# Residue edits in a helical minibinder for a *Mycobacteroides abscessus* SMI1/KNR4 family protein

The target is an SMI1/KNR4 family protein from *Mycobacteroides abscessus*.

Target sequence: SDHPREGAPFPTPPPEAHPQVLIIAQTTFVSCQTDKDTHMHPLIDRLDRALREQRPRSYADLRPGASQKEIAALRACAGMPLPELLIELLQWRNGQQRCTLHYNQSLMSADHIIQTTEMMRVLGDGEFDHKDWWCHNWIPFLHNGGGDHLCVDLDGAFADEGGIPGQIIDFCHDAEFRDILYPSFSAWLEMLVASTERGMWSDEDGQPESWKASKVYLDSLSSGYPKPVRLDIPYD

Starting binder: DKYRKKIEAMIEKLEAMIDEQANEEDAEEDKEELEELEGAYEEATDDQEQYKVLSKLVGLMLRIIDQKEIE

Co-folded model of the target and the binder:
């Protein structure tokens, strides 16, 4: 958001022949520049509050929000439109250091996303594109410190299995399958916010008290997901 | 055969990435894992075994990138 760029006094026209100019009309209300500058997306506002209340150590571990320069670099890396809610999330906080956000995965910074995406595009375009290990327009946004990621899939891989553009893919580097976890970034964020508000996850490492109870709740939020997809790995 | 050139290129890239790591304990751990994967590569006799080695090499590369976020 923006605010008082107008810390400067109002503009004064050049005096013309009279040395006294009383400039009071410019005390108009310019400090309230736009409502856009003060408005956080409601889901992110709820997440901020839920983390402060339910996961204060994870909340304290979040890094300051990404700059406009970092966001511009991320958009340039992606090369196609990103979900705006992902951008707003990163503007709110630009990654974590030790704690998790979603189960055992931590929020990646914009720079971490860029580095991973660029590396995997170089590798995947030549080696894995046909093998479905990593599709070119998957954009990772969470990591577990061991090479696994949740990704937004900008193109909608796996159309025959119900895949759609904007869906969330669970990339596990050792798995011969991929799970489609959510139909959109907003669906993922809605789940995260709701589950965090309920206190489902331990503070630092995101562990639930009961896996069974957590699954029952999460299934109630997301009909038809996850959708598992077996990779067609060529063996000769 | 298709995977052998890819595996060898990945090993060279990983060696360079490990040499650039600032944290010496992490670098030593990653070097040990790479050596184990090199051994598995030498023992691999078919495309399936080679593919599994390649997948683990990619996983190691991603782990190195991820670990940069940990202080």
């Amino acid at each position: 958001s923006d605010h008082p760029r107008e810390g400067a006094p109002f503009p004064t026209p050049p005096p013309e022949a009279h040395p006294q100019v009383l400039i009071i009309a410019q005390t108009t209300f310019v400090s309230c520049q736009t409502d856009k500058d003060t408005h956080m997306h409601p889901l992110i506002d709820r997440l901020d509050r839920a983390l402060r209340e339910q996961r204060p150590r994870s909340y304290a571990d979040l890094r300051p929000g990404a700059s406009q320069k970092e966001i511009a670099a991320l958009r340039a890396c992606a090369g196609m439109p990103l979900p705006e809610l992902l951008i707003e999330l990163l503007q709110w906080r630009n990654g974590q250091q030790r704690c998790t956000l979603h189960y055992n995965q931590s929020l990646m910074s914009a720079d971490h996303i860029i580095q991973t995406t660029e590396m995997m595009r170089v590798l995947g375009d030549g080696e894995f594109d046909h093998k479905d290990w990593w599709c070119h327009n998957w954009i990772p946004f969470l990591h577990n410190g061991g090479g696994d990621h949740l990704c937004v899939d900008l193109d909608g891989a796996f159309a025959d299995e119900g895949g759609i553009p904007g869906q969330i893919i669970d990339f596990c580097h050792d798995a011969e399958f991929r799970d489609i976890l959510y139909p959109s970034f907003s669906a993922w964020l809605e789940m995260l916010v709701a589950s965090t508000e309920r206190g489902m996850w331990s503070d630092e490492d995101g562990q639930p008290e009961s896996w069974k109870a957590s699954k029952v709740y999460l299934d109630s939020l997301s009909s038809g997901y996850p959708k598992p997809v077996r990779l067609d790995i060529p063996y000769d | 055969d298709k995977y052998r050139k890819k595996i060898e290129a990945m090993i060279e890239k990983l060696e360079a990435m490990i040499d650039e790591q600032a944290n010496e304990e992490d670098a030593e751990e990653d070097k040990e894992e790479l050596e184990e994967l090199e051994g598995a590569y030498e023992e691999a006799t078919d495309d399936q075994e080679q593919y599994k080695v390649l997948s683990k090499l990619v996983g190691l590369m991603l782990r190195i990138i991820d670990q940069k976020e940990i202080e």

The structures and every effect on binding reported here are computed, the effects being read from a structure prediction model's own scoring of the interface; none has been measured.

## The end of helix 3, beside H112

Round 1 makes one edit, E69Q, near the end of the binder's helix 3. In the parent, E69 lies against the target's H112, and its backbone hydrogen-bonds to the target's R63. The edit is predicted to be helpful, and Q69 is carried forward. Both of the old contacts remain, and the new side chain adds hydrogen bonds to the target's D111 and Q115. A likely reason is charge: glutamate would be repelled by D111, whereas a neutral amide can hydrogen-bond to it.

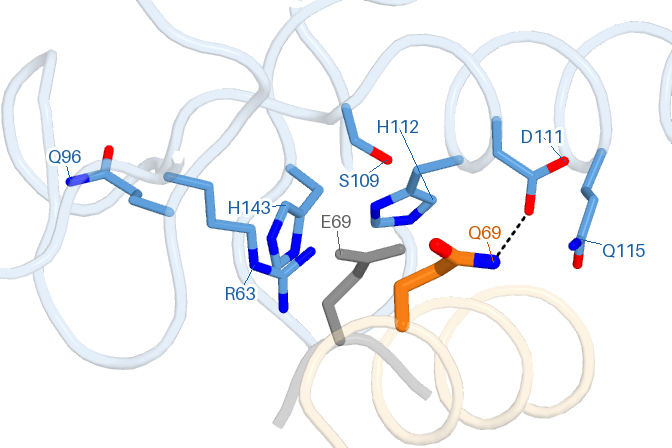
Close-up of E69Q, with the old side chain in gray, the new one in orange and target residues, including D111, H112 and Q115, in blue. These views use one predicted model apiece and draw its polar contacts as dashes; the text goes by what most predictions agree on, which may be fewer bonds.

Round 2 combines M10F, K56R and D66E. On helix 1, M10 touches the target's L123. On helix 3, K56 forms a salt bridge with the target's D174, while D66 hydrogen-bonds to H112, H143 and the backbone of G145, lying against all of them. The combination is strongly disfavored by the calculation, so the parent stands. F10 keeps L123 and reaches E127, but R56 loses its salt bridge and E66 keeps only the packing, without the hydrogen bonds. Farther off, Y51 gives up a hydrogen bond to W133 for one to H130, V58 loses M120 and L123, and K2 gains a salt bridge with D236. The longer glutamate may fit this site less well than aspartate, though the round cannot separate the edits.

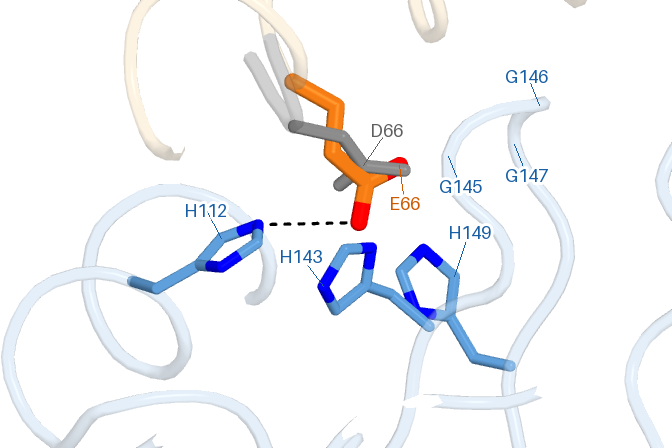
Close-up of D66E near the target's H112, H143 and G145.

## Helix 3 against W133 and I233

Round 3 tests Y51L, in the middle of the binding surface of helix 3. Y51 hydrogen-bonds to the target's W133 and packs against W133, I233 and Y235. Its replacement is predicted to be highly damaging, and Y51 stays. L51 still meets I233 and Y235 but loses W133, which S55 now touches instead. Leucine has neither a hydroxyl nor an aromatic ring, which probably accounts for the lost contacts.

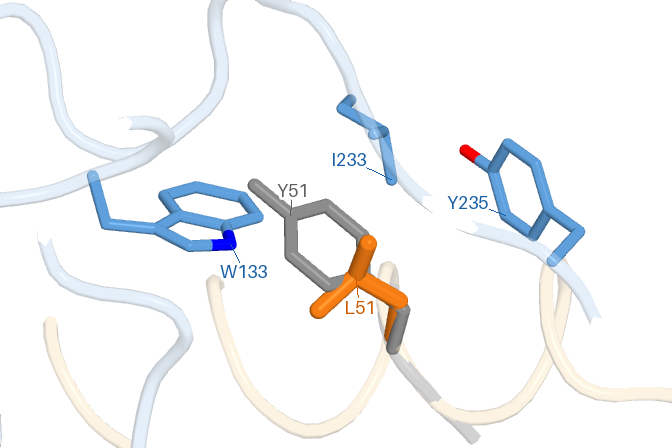
Close-up of Y51L beside the target's W133, I233 and Y235.

Round 4 returns to the same position with Y51I, replacing the same tyrosine and its contacts with W133, I233 and Y235. The calculation disfavors this edit too, though less severely, and the parent is unchanged. I51 keeps only I233, and the salt bridge between the binder's K56 and the target's D174 disappears. As with leucine, the likely cost is the loss of the ring and its hydroxyl.

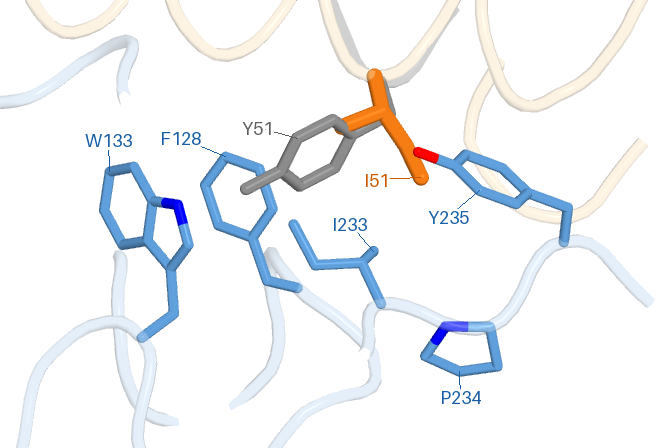
Close-up of Y51I beside the target's W133, I233 and Y235.

Round 5 brings together K6M on helix 1 and G59E and I70N on helix 3. K6 sits at the margin of the target's G126 and F128, and G59 only grazes G146, G147 and H173. I70 lies against Q97 and hydrogen-bonds to it through its backbone. Together the edits are predicted to be very harmful, and none is kept. Yet M6 gains packing on F128 and W133, E59 both packs against and hydrogen-bonds to H173, and N70 exchanges Q97 for a hydrogen bond to the target's R63. Elsewhere, K56 loses its salt bridge with D174, and D66 its hydrogen bonds to H112 and H143. Those lost polar contacts may contribute, but they do not show which edit is responsible.

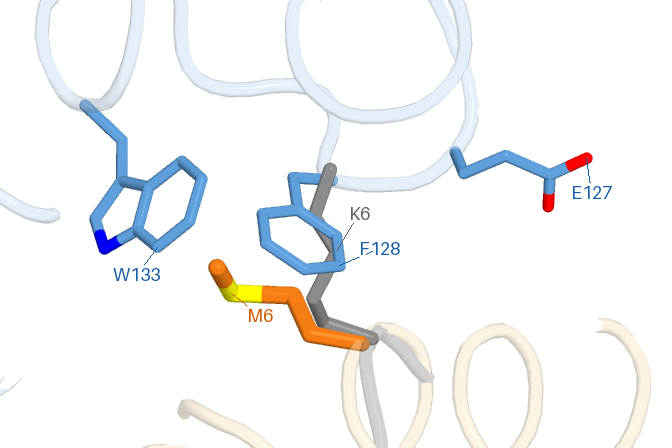
Close-up of K6M near the target's E127, F128 and W133, with the old binder laid onto the new pose.

## Along helix 3, from D174 to H143

Round 6 joins S55Y, I65R and Q69N, all on helix 3. S55 makes only marginal contact with the target's W133, H173 and D174, and I65 packs against M119. Q69 has the contacts it gained in round 1. The set is disfavored by the calculation and is not adopted. Y55 now covers F128, H173, D174 and Y235, and R65 still reaches M119. N69 keeps its contacts with R63, H112 and Q115 but loses D111, plausibly because its side chain is shorter. Y3 gains a hydrogen bond to D129, Y51 touches P234 and L62 touches H173; against this, M10 loses L123, Y51 its hydrogen bond to W133, and K56 its salt bridge with D174. How much each edit contributes remains open.

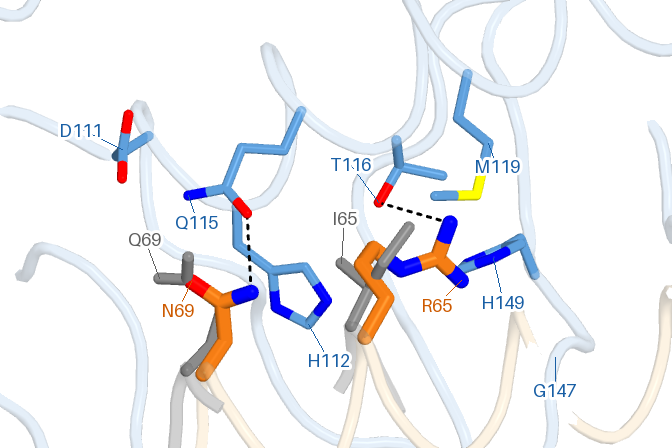
Close-up of Q69N and I65R near the target's D111, H112, Q115 and M119.

Round 7 makes the single edit D66W. In the parent, D66 hydrogen-bonds to the target's H112, H143 and the backbone of G145, and packs against the same residues. Tryptophan here is predicted to be advantageous, and W66 joins Q69 in the new parent. It gives up the hydrogen bonds yet still packs against H112, H143 and G145. Its broad aromatic surface probably suits the two histidines well enough to outweigh the lost polar contacts. Elsewhere, Y3 packs against and hydrogen-bonds to D129, Q69 exchanges Q115 for S109, and I70 loses its backbone hydrogen bond to Q97.

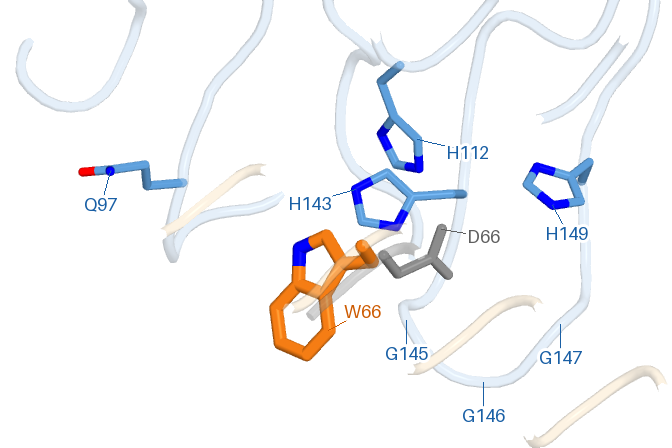
Close-up of D66W beside the target's H112, H143 and G145.

## Y235 and the middle of helix 3

Round 8 tries Q48Y, at the end of the interface where helix 3 meets the target's Y235, the residue Q48 packs against. The edit is predicted to be harmless, with no clear gain, so Q48 remains. Y48 keeps Y235 and adds packing and a hydrogen bond to E176. However, Y3 loses its contacts with D129, and Y51 exchanges Y235 for W133. Gains and losses may simply offset one another.

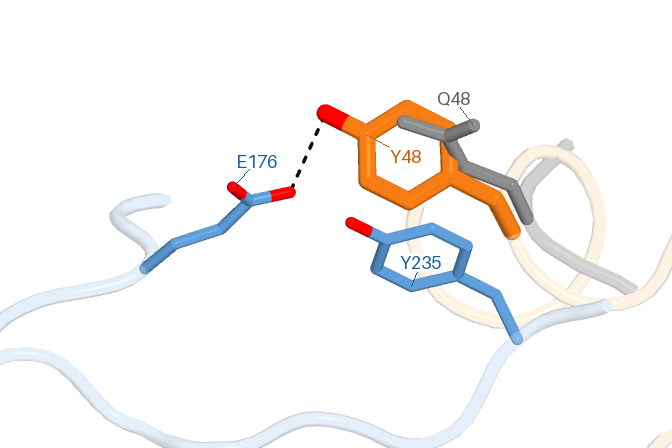
Close-up of Q48Y beside the target's E176 and Y235.

Round 9 repeats Y51L, now in the parent containing W66. Here Y51 packs against the target's F128, I233 and Y235 and hydrogen-bonds to W133. This time leucine is tolerated, scoring about level with the parent, which is retained. L51 keeps the packing and adds P234, but loses the hydrogen bond to W133, while Y3 no longer packs against D129. Preserved nonpolar contact may explain the tolerance. The contacts do not fully explain why the same edit fares so differently in round 3; W66 is the only sequence difference between the two parents.

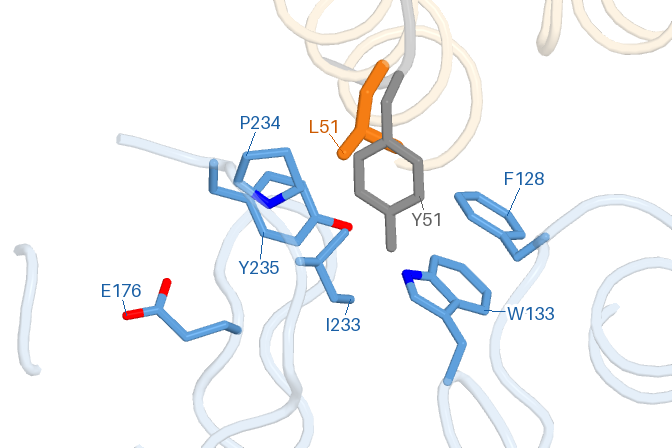
Close-up of Y51L beside the target's F128, W133, I233, P234 and Y235.

Round 10 combines Q48W, S55I and Q69K. Q48 packs against the target's Y235 and S55 against D174. Q69 hydrogen-bonds to S109, D111 and the backbone of H112, and also packs against H112. The calculation strongly disfavors the combination, and the parent stays. The model does not settle on a reliable placement of the binder, so no new contacts can be read. The cause therefore stays unresolved, even for K69, whose positive charge might have been expected to suit D111.

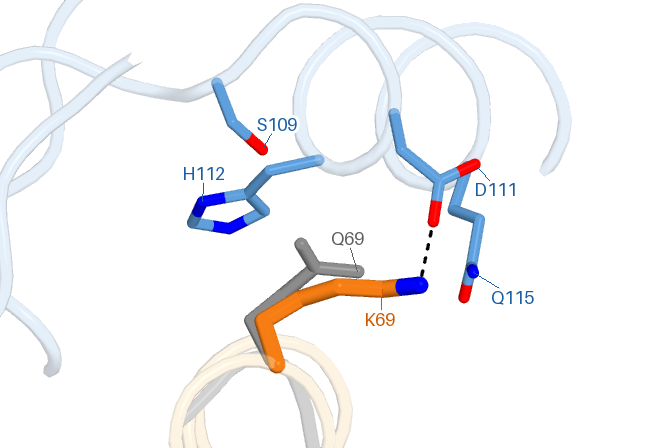
Close-up of Q69K near the target's S109, D111, H112 and Q115.

Round 11 makes the edit V58Y. V58 faces the target from the middle of helix 3, packing against M120, L123, F128 and W133. Tyrosine is predicted to be severely damaging, and valine is retained. The whole binder shifts: Y58 now packs against E127 and F128 and hydrogen-bonds to the backbone of E127, losing M120, L123 and W133. D47 moves onto D236, and Y51 onto D129 and W133. K2 loses its salt bridge with D129, Y3 its hydrogen bond to D129, and K6 its hydrogen bond to the backbone of E127. The likeliest reason is size, tyrosine being too bulky for the space valine fills.

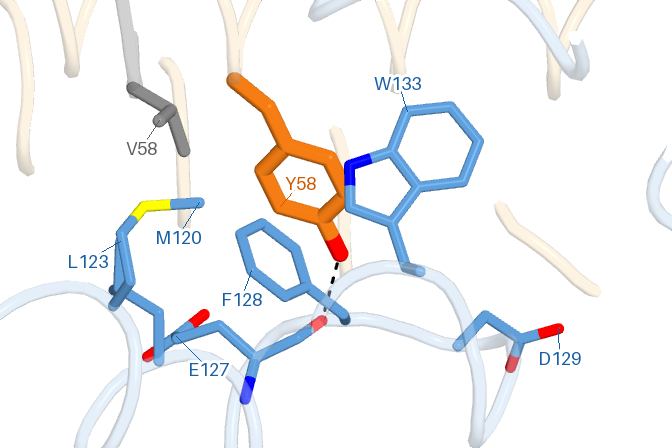
Close-up of V58Y near the target's M120, L123, F128 and W133.

Round 12 combines Q48L, S55A and W66Y. Q48 packs against the target's Y235, S55 against D174, and W66 against H112, H143 and G145. The result is predicted to be very harmful, and all three parent residues stay. L48 makes only slight contact with E176, I233 and Y235; A55 touches F128 and D174; Y66 meets the same residues as tryptophan did. K52 gains a salt bridge with E176, Q69 a hydrogen bond to Q115, and Y51 packing on W133, while Y3 loses D129 and Y51 loses Y235. Tyrosine's smaller aromatic surface may matter, but the contacts do not account for so large a drop, and the edits are not separated.

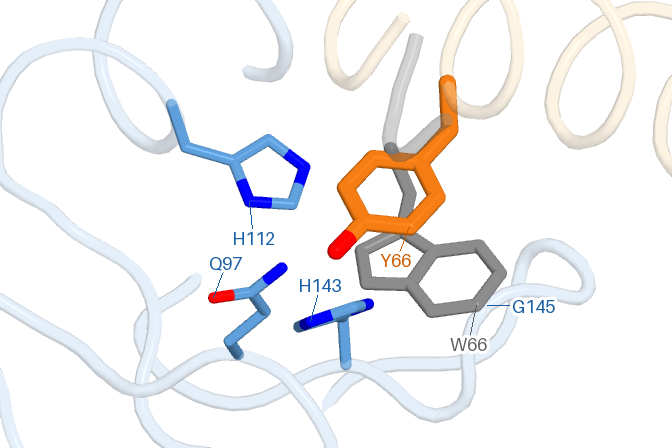
Close-up of W66Y beside the target's H112, H143 and G145.

## The acidic edge: D174, E176 and D236

Round 13 groups E35A, D47N and S55R. E35, on helix 2, has no steady contact with the target. D47 packs against Y235 and hydrogen-bonds to the backbone of D236, but its negative charge lies close to that of D236. S55 packs against D174. The group is predicted to be advantageous, and A35, N47 and R55 all enter the parent. N47 still packs against Y235 and now hydrogen-bonds to its backbone and to D236. R55 packs against D174 and E176 and forms salt bridges with both. A35 remains clear of the target. Elsewhere, Y51 gains a hydrogen bond to the backbone of F128 and K56 packs against D174, while V58 loses L123. A better charge match to this acidic edge is a reasonable explanation, though the edits' shares are unknown.

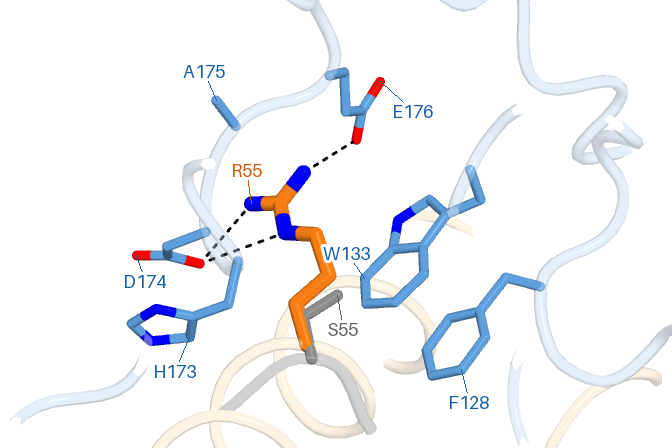
Close-up of S55R near the target's D174 and E176.

Round 14 tests Q48K, replacing the glutamine that packs against the target's Y235. Lysine is predicted to be harmless but no improvement, so glutamine remains. K48 still packs against Y235, and that unchanged contact probably explains the level result.

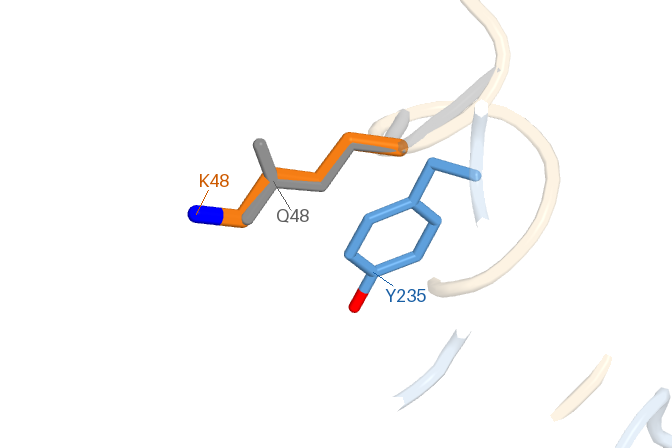
Close-up of Q48K beside the target's Y235.

Round 15 makes the edit K56E. K56 packs against the target's D174 and forms a salt bridge with it. Even this reversal of charge is tolerated, with little predicted change, and the parent keeps lysine. E56 loses D174 and makes only slight contact with H173. The salt bridge from K56 therefore seems to add little in this parent, perhaps because charged groups at a surface also interact well with water.

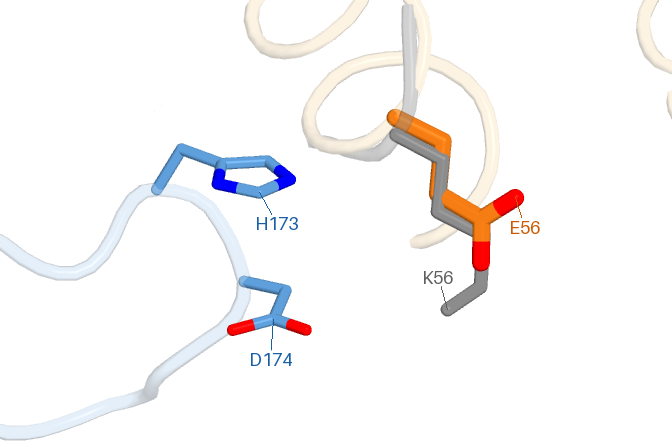
Close-up of K56E near the target's H173 and D174.

Round 16 tries R63S, changing the binder's own R63, which packs against the target's G145. The edit is predicted to be harmless, and arginine stays. S63 instead hydrogen-bonds to the backbone of G145; M61 gains L123, and K6 loses its hydrogen bond to the backbone of G126. Glycine has no side chain to grip, so a long residue may have little advantage here.

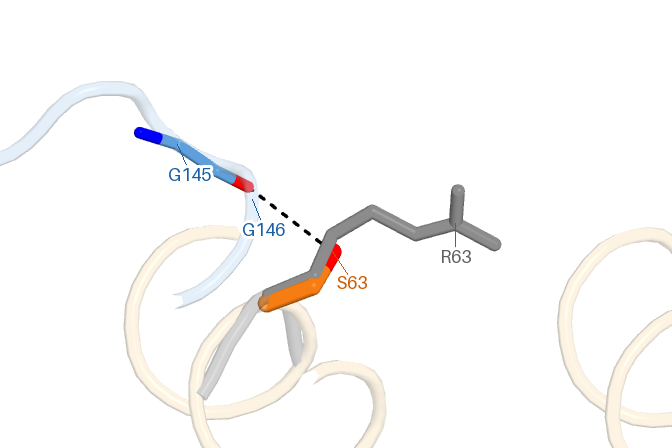
Close-up of R63S near the target's G145 and G146.

Round 17 combines K2R, R55M and K56Q. K2, just before helix 1, forms a salt bridge with the target's D129 and hydrogen-bonds to the backbone of P234. R55 packs against and forms salt bridges with D174 and E176, and K56 does the same with D174. The set is tolerated, ending about level with the parent, which is kept. R2 retains D129, packs against P234 and hydrogen-bonds to the backbone of D236. M55 exchanges its salt bridges for packing on F128 and W133, still touching D174, and Q56 has no steady contact. Y3 leaves D129 for the backbone of P234, while K6 leaves the backbone of G126 for F128 and a salt bridge with D129. New nonpolar contact may offset lost charge pairing, but a combined result can hide opposing effects.

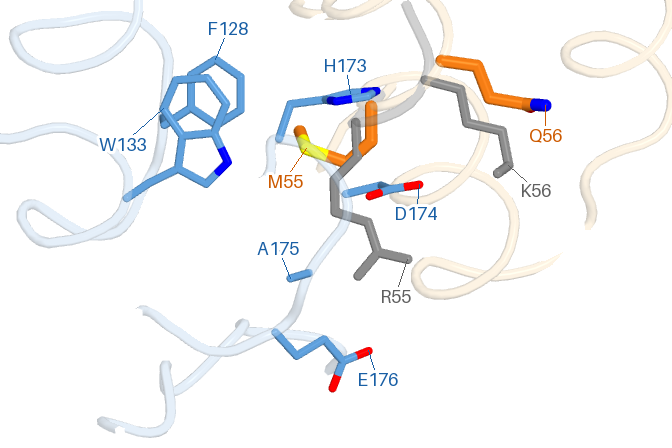
Close-up of R55M and K56Q near the target's F128, W133, D174 and E176.

## Across helices 1 and 3

Round 18 combines K6V, Y51R and Q69L. K6 hydrogen-bonds to the backbone of the target's G126 and packs against E127. Y51 packs against F128, E176, I233 and Y235, and hydrogen-bonds to W133 and the backbone of F128. Q69 packs against H112 and hydrogen-bonds to S109, D111 and the backbone of H112. The combination is disfavored by the calculation, and the parent remains. V6 has no steady contact; R51 keeps I233 and gains a salt bridge with D236; L69 keeps only its packing on H112. N47 exchanges Y235 for D236, R55 gains W133, and K2 loses the backbone of P234. Lost hydrogen bonding is a plausible cause, since valine and leucine have no polar side-chain groups, but no one edit can be singled out.

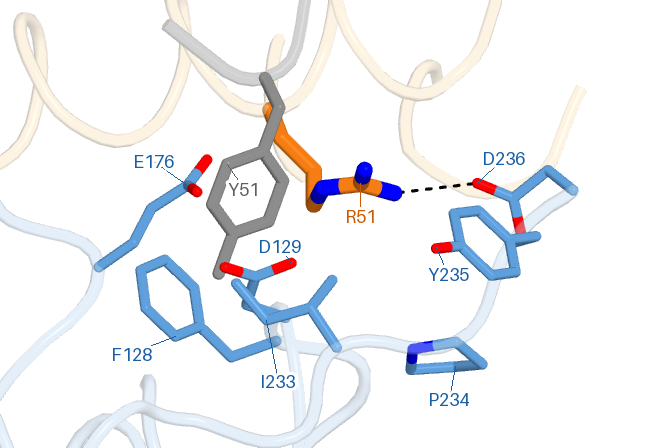
Close-up of Y51R near the target's F128, E176, I233, Y235 and D236.

## The resulting interface

The best design overall is the parent set in round 13, carrying E35A, D47N, S55R, D66W and E69Q. Its binding is predicted to be far better than that of the starting binder.

Final binder: DKYRKKIEAMIEKLEAMIDEQANEEDAEEDKEELAELEGAYEEATDNQEQYKVLRKLVGLMLRIIWQKQIE

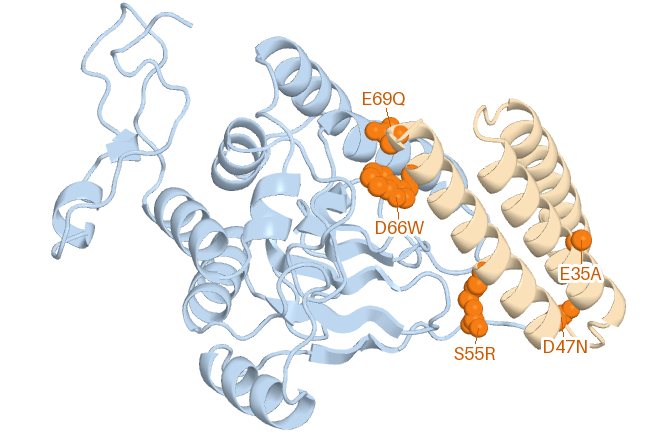
The whole final complex, with the target in pale blue, the binder in pale orange and the side chains that differ from the start as orange spheres.

## What this target wants from a binder

The predictions favor a helix laid across the target's nonpolar surface, with polar and positively charged groups towards its acidic edges. At the center, binder position 58 needs a small nonpolar residue: valine fits against M120, F128 and W133, whereas tyrosine alone is strongly disfavored. M10, L54, M61, L62 and I65 extend this nonpolar contact, although no round isolates their value.

Position 66 favors a broad aromatic residue against H112 and H143. Tryptophan improves on aspartate by itself; glutamate and tyrosine appear only in combinations that fare badly. Position 69 favors a neutral side chain able to hydrogen-bond near D111. Glutamine improves on glutamate, while asparagine, lysine and leucine occur only in unsuccessful combinations, so their own effects are uncertain.

Tyrosine is the safest choice at position 51, where it meets F128, W133, I233 and Y235. Isoleucine is disfavored, leucine depends on the parent, and arginine is tested only in an unfavorable group. Near D174, E176 and D236, arginine at 55 and asparagine at 47 belong to a favorable set, but neither is proven alone. Methionine at 55 is also tolerated in combination, so a salt bridge there may not be essential.

Positions 48, 56 and 63 leave more freedom, since single edits at each are predicted to be harmless. What the predictions advise against is bulk at position 58, a negative charge at position 69 beside D111, and trading away the tyrosine at 51 without rechecking it in the current parent.